# Mutating a minibinder against macrocin-O-methyltransferase

The target was macrocin-O-methyltransferase from the Patescibacteria group.

Target sequence: MNKAKKIIHRIGVSENPILQIVTRLLSWPVKFGQFQLLKINKDKEAVDLVQRIQRDGNSLMWPAEMIQLYFSVFATKKLPGDLAEVGVYAGRSARLIREVSPNKALHLFDTFEGLPKPTSMDNSTWHEHMLAIDLASVKKYLANYQNINFYLGTFPETAKPIEDRTFSFVHFDVDLHQSTLECLKFFYPRMVKRGIMISHDYSNLAGVKKAFDEFFKDKDESVIELSTSQCIVIKS

Starting binder sequence: DEEERRRRLRRRKVNITVYDPDDNIVDEFVVDDEFRDPDGDVDYSAIREYLGDKYPGASIIFPIDDNGDRVDITIYN

In silico complex, binder last:
């Protein structure tokens, strides 16, 4: 991850009100430019939804990353199987997934206590409890949507209630090597054929990249690095 | 000792609280020991299925605690 992106990530997650205002002002021209380009090439419905969600703030995803999430979940709408997201934070990506695919159960996994302890496979910028957000605020943000299930605690221990389920779409936004590996171990065997696994920060965070590359090293599926920070894998 | 461990696990209760959209409690109940696997552990998949059938479309919060004497599950209906 380049130094500029690393600095923006640190400022963006700060609780300092002055740094938050500076982050919004500095990111505004980039976000504006991204939206103008997206409006040229993408359906109005997709762009409008991303814009509405981005106006709520507290998103760690650029418009280009959110639009990729939009089309990834959209591609799975006709498939059987539930939806899941590990790493919910402020619930902005969860809202996107829910609005794009309203008729499937959505399973959300987060400690709401921040990141677990990093390992030597993770870079030095991550600390335990980083990125904490209050569960009550996420529930309020998502209150008007139905069939959203929350699993509080450390994944995969919290996945026991859905061990019998299959999945059409899963989104990993967990930032750490061990967390990413545990997500892959649980979800890969439970993905339906043609189901999509998408991860945030694949090219930005060495722990995430290592987990995907190691897990899929001897498997038939390809890890597809996208033009954003993300990757996708399509279950064969 | 194994039989005593199983008896203690069978006494573990699952509490359900149902809220309306305005955060008023509209129901409270306990799911009894019949939702346990043969080893005496709580069968969370069976509980999720039961709640999904009883409260279709509801949002369910599972604060999973494997070492507690009580499991408190919240439903927004």

All structures and outcomes here were computed by prediction, and none was measured in an assay.

## Trial 1: S45->A and Y76->F

Binder S45, in helix 2, hydrogen-bonded to the backbone of target K160, while binder Y76, in strand 4, hydrogen-bonded to and lay against target K139. With both mutations, the design scored above the start and became the incumbent. A45 rested on target P161, and F76 on target A143 and F150. Removing the hydroxyls plausibly suited these nonpolar surfaces, although neither mutation was tested alone.

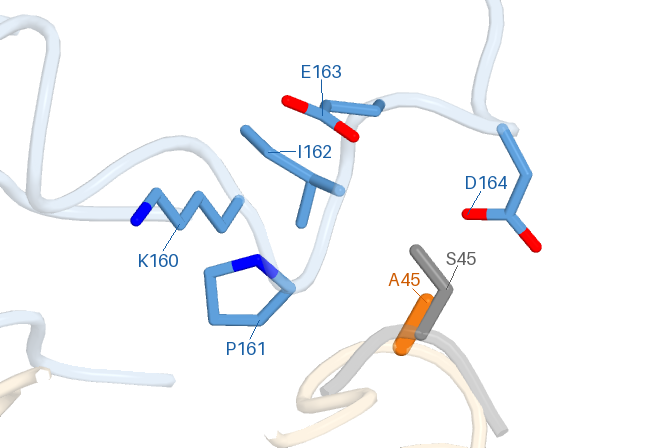
S45->A near target K160 and P161, with the old side chain gray, the new one orange and target residues blue. Here and below, any dashes link polar atoms that lie close in one sampled model; the text follows the consensus of the predictions, so the two can differ.

## Trial 2: Y44->E, P63->K, D66->L and F76->W

Binder Y44 lay against target K160 and P161, and P63 grazed target L152. Binder D66 formed a salt bridge with target K160, and F76 touched target A143 and F150. The variant scored far below the incumbent. It had no reliable pose, so the loss could not be traced to any one contact or mutation.

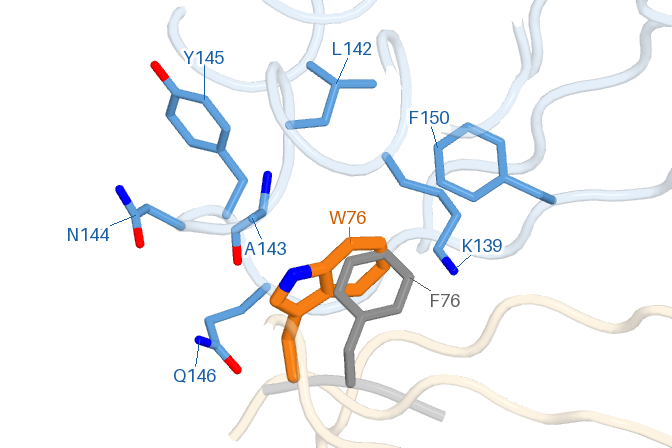
F76->W with target K139, A143 and F150.

## Trial 3: E49->R

Binder E49, in helix 2, had no lasting contact with the target. The modelled interaction got stronger with arginine, and this variant became the incumbent. R49 formed a salt bridge with target D164. The likely reason was charge: an acid that had started out near this aspartate gave way to a base that could pair with it.

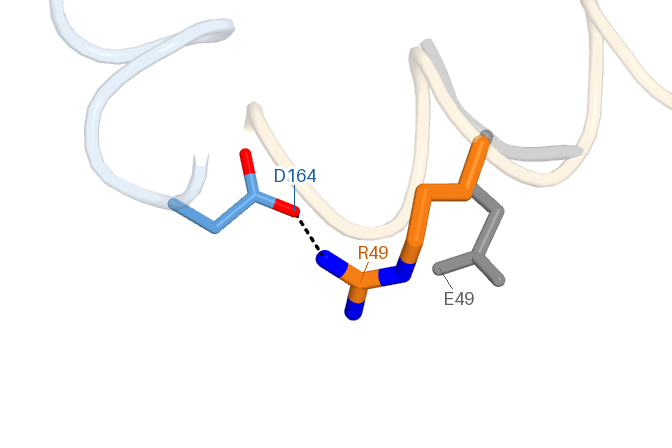
E49->R beside target D164.

## Trial 4: R49->Y and I61->M

Binder R49 paired with target D164, and I61, in strand 3, sat against target L135, K139, F150 and L152. Together the mutations were expected to hurt, so the incumbent stayed. M61 kept the same partners, while Y49 hydrogen-bonded to target D164 and R165. Losing the salt bridge was a plausible cause, but methionine's flexibility could also have contributed.

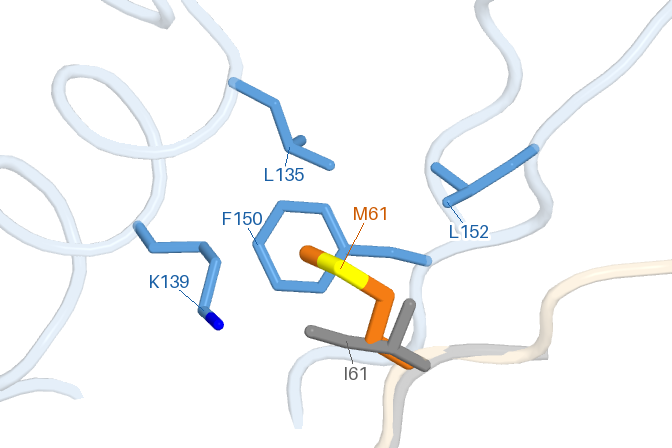
I61->M among target L135, K139, F150 and L152.

## Trial 5: D23->N, A45->E, R49->E and S59->R

Binder D23 had no stable target contact, A45 touched target P161, and R49 paired with target D164. Binder S59, in strand 3, lay against target I148 and hydrogen-bonded to its backbone. The variant was expected to be a much weaker binder and was dropped. No dependable pose emerged. Acids near target D164 may have been repelled, but the mutations' effects could not be separated here.

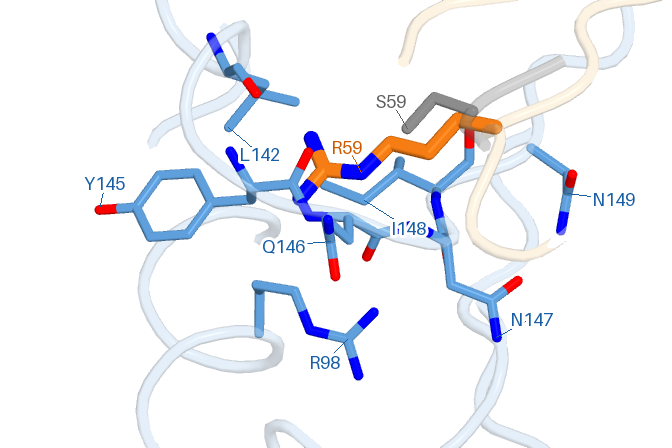
S59->R near target Y145 through N149, with the variant laid onto the earlier design's pose.

## Trial 6: I61->T

Binder I61 covered target L135, K139, F150 and L152. With threonine the design scored about level with the incumbent, which was retained. T61 no longer reached the leucines, but still touched target F150 and K139 and hydrogen-bonded to the lysine. That bond may have offset the lost nonpolar contact.

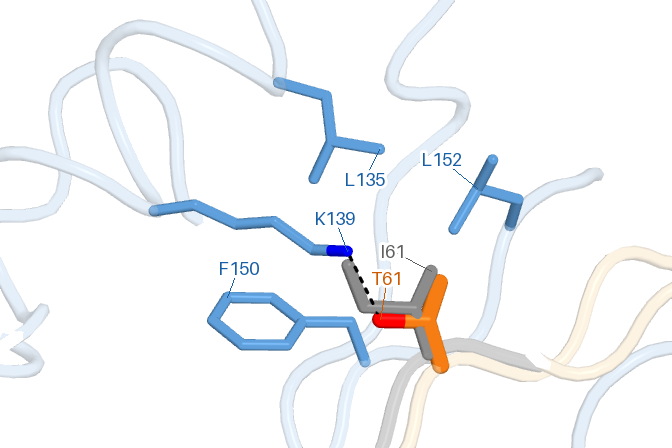
I61->T with target L135, K139, F150 and L152.

## Trial 7: R48->K, R49->H, S59->A and F62->L

Binder R48 and R49 both formed salt bridges with target D164, and R48 also hydrogen-bonded to the backbone of target P161. Binder S59 bonded to target I148, while F62 paired its backbone with target F150 and L152 and lay against target Y151.

The modelled interaction got much weaker, and the incumbent stood. The binder took a different pose, with K48 pairing with target E113, H49 lacking a steady partner, A59 on target T158 and P161, and L62 on target L135 and L152. Changing several anchors at once probably destabilized the original arrangement.

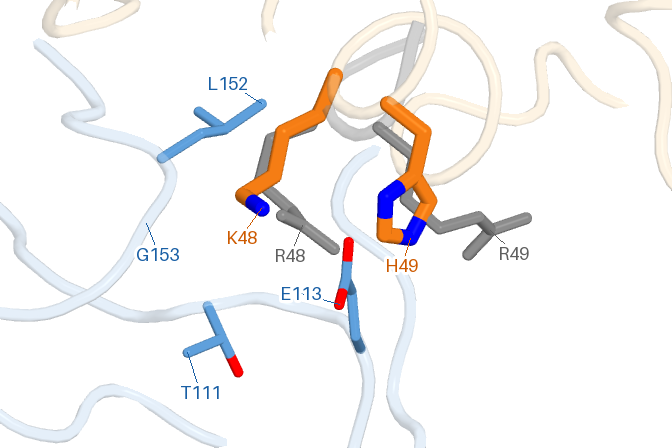
R48->K and R49->H with target E113 and L152, the old binder laid onto the new pose.

## Trial 8: P63->S and D66->E

In a binder loop, P63 touched target L152, and D66 now only brushed target E157. The pair made essentially no predicted difference and was not kept. S63 still touched target L152 and E66 had no regular partner, suggesting that this loop tolerated modest changes.

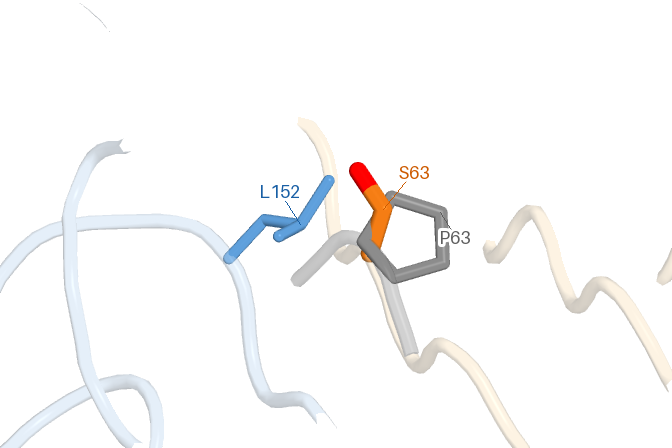
P63->S beside target L152.

## Trial 9: R48->E and N77->Q

Binder R48 engaged target P161, D164 and R165, while the terminal N77 hydrogen-bonded to the backbone of target A143 and Y145. This variant scored below the incumbent and was discarded. Its pose changed, placing E48 on target L152 and Q77 by target K160. Reversing a charge next to target D164 was a likely cause, though the glutamine's share was unknown.

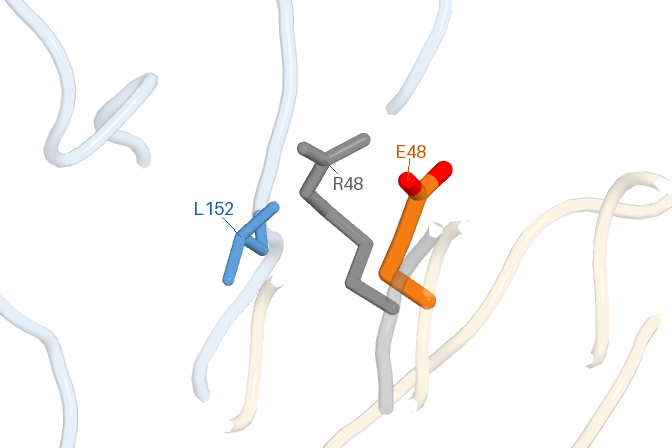
R48->E with target L152, the old binder laid onto the new pose.

## Trial 10: S59->R

Binder S59, tucked against target I148 and bonded to its backbone, was now mutated alone. Arginine was expected to hurt greatly, leaving the incumbent in place. The prediction gave no trustworthy pose. The long, charged side chain probably could not fit so near the target backbone, and this mutation could by itself have accounted for trial 5.

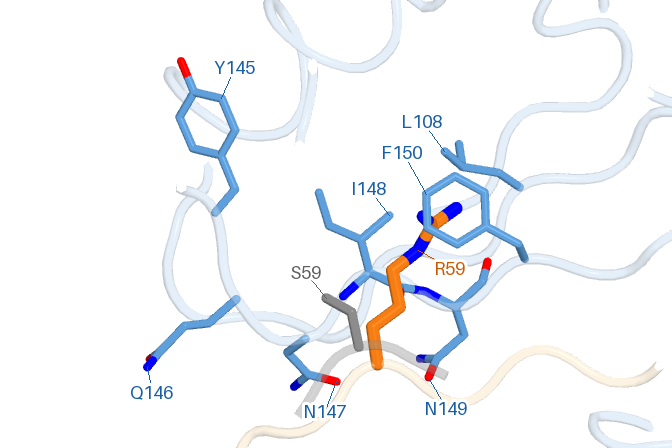
S59->R near target Y145 through F150, with the variant laid onto the earlier design's pose.

## Trial 11: S59->P

The same binder serine, bonded to target I148, was replaced with proline. The result scored far below the incumbent and was set aside. P59 only skimmed target Q146, I148 and N149, and the hydrogen bond was gone. Proline cannot donate such a bond, and its ring may also have distorted the strand.

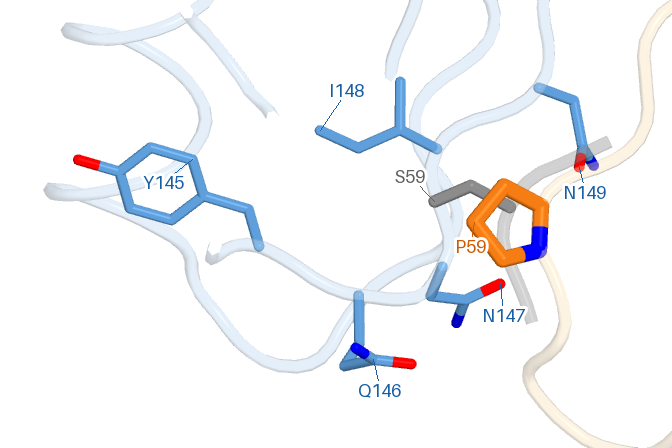
S59->P beside target Q146, I148 and N149.

## Trial 12: F62->M

Binder F62 lay against target Y151, its backbone paired with target F150 and L152. The methionine variant was expected to be a stronger binder and became the incumbent. M62 preserved those contacts and also reached target P161, perhaps because its flexible chain fitted the surface more closely.

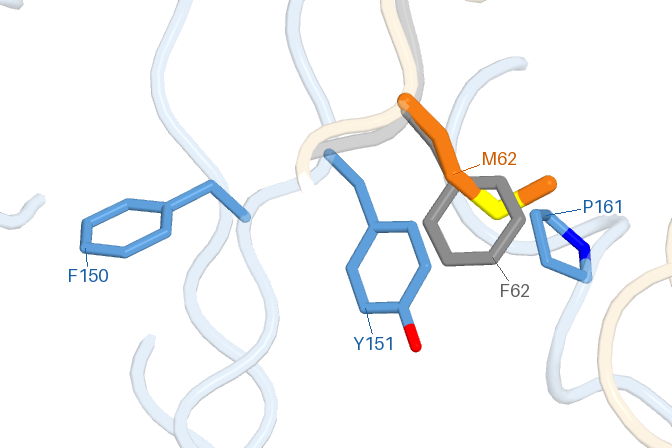
F62->M with target F150, Y151 and P161.

## Trial 13: I60->F

Binder I60, in strand 3, hydrogen-bonded through its backbone to target N149 and F150. Phenylalanine made the modelled interaction weaker and was not adopted. F60 paired with the backbone of target I148 and F150, and its ring gained no target contact. These small shifts did not clearly explain the loss.

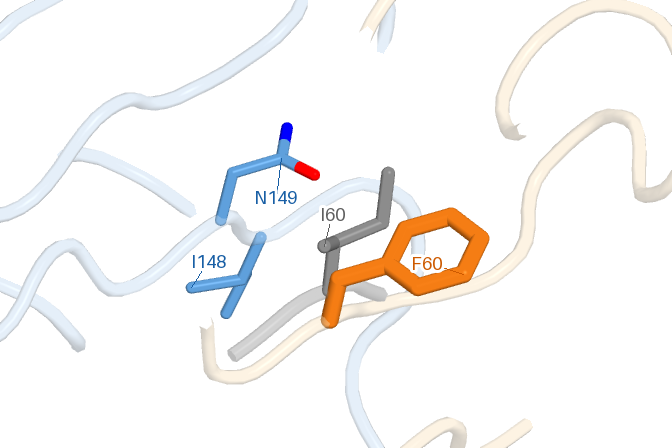
I60->F near target I148 and N149.

## Trial 14: A58->S, S59->N, M62->Y and I64->K

Binder A58 grazed target N147 and N149, and S59 bonded to the backbone of target N147 and I148. Binder M62 touched target Y151 and P161, while I64 paired with the backbone of target L152 and lay against target E157, T158 and P161.

The combination scored above the incumbent and replaced it. N59 hydrogen-bonded to the backbone of target Y145, N147 and I148 and rested against target Q146. Y62 kept the strand pairing and target Y151 but lost P161, while S58 and K64 made only glancing contact. Asparagine's fit to the target loop was a plausible source of the gain, but no variant isolated it.

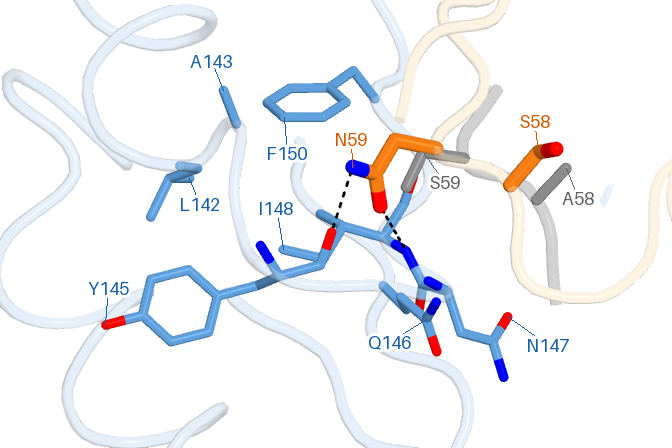
S59->N and A58->S beside target Y145, Q146, N147 and I148.

## Trial 15: I60->F

In the new incumbent, binder I60 paired its backbone with target I148 and F150. This time phenylalanine left the modelled interaction about unchanged, and the incumbent was kept. F60 made the same bonds, consistent with a position that bound through its backbone. Its effect apparently depended on the surrounding sequence.

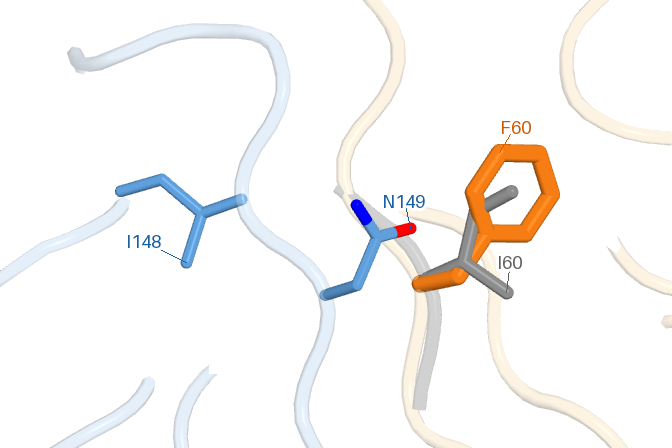
I60->F in the later design, near target I148 and N149.

## The final design and what the target wanted

The best design came from trial 14. It scored far above the start and had a confidently predicted interface. Relative to the start, it carried S45->A, E49->R, A58->S, S59->N, F62->Y, I64->K and Y76->F.

Final binder sequence: DEEERRRRLRRRKVNITVYDPDDNIVDEFVVDDEFRDPDGDVDYAAIRRYLGDKYPGSNIIYPKDDNGDRVDITIFN

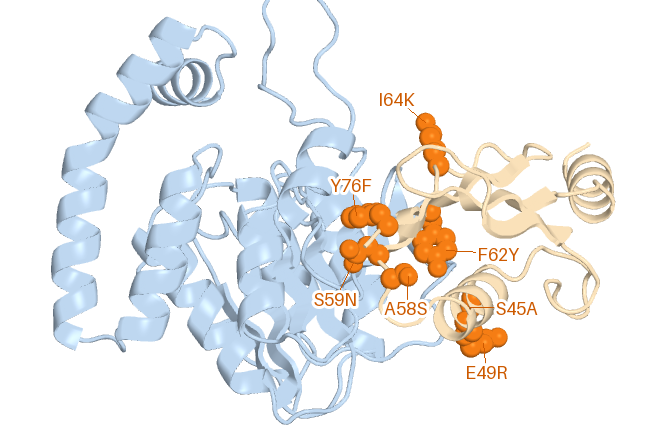
The final complex, with the target pale blue, the binder pale orange and side chains that differ from the start as orange spheres.

The predictions favored a binder strand paired with the target's edge, using the backbones of binder G57, I60 and Y62 against target N147, I148, F150 and L152. Binder position 59 suited a compact hydrogen-bond donor, serine or asparagine. Position 61 accepted isoleucine or threonine against target K139 and F150, with binder F76 alongside. At position 62, methionine scored above phenylalanine against target Y151, and tyrosine served in the best design.

On helix 2, the predictions favored arginines at binder positions 48 and 49 facing target D164, with binder Y44 against target K160 and P161. They argued against acids at 48 or 49, extra bulk at 60 and, most sharply, arginine or proline at 59.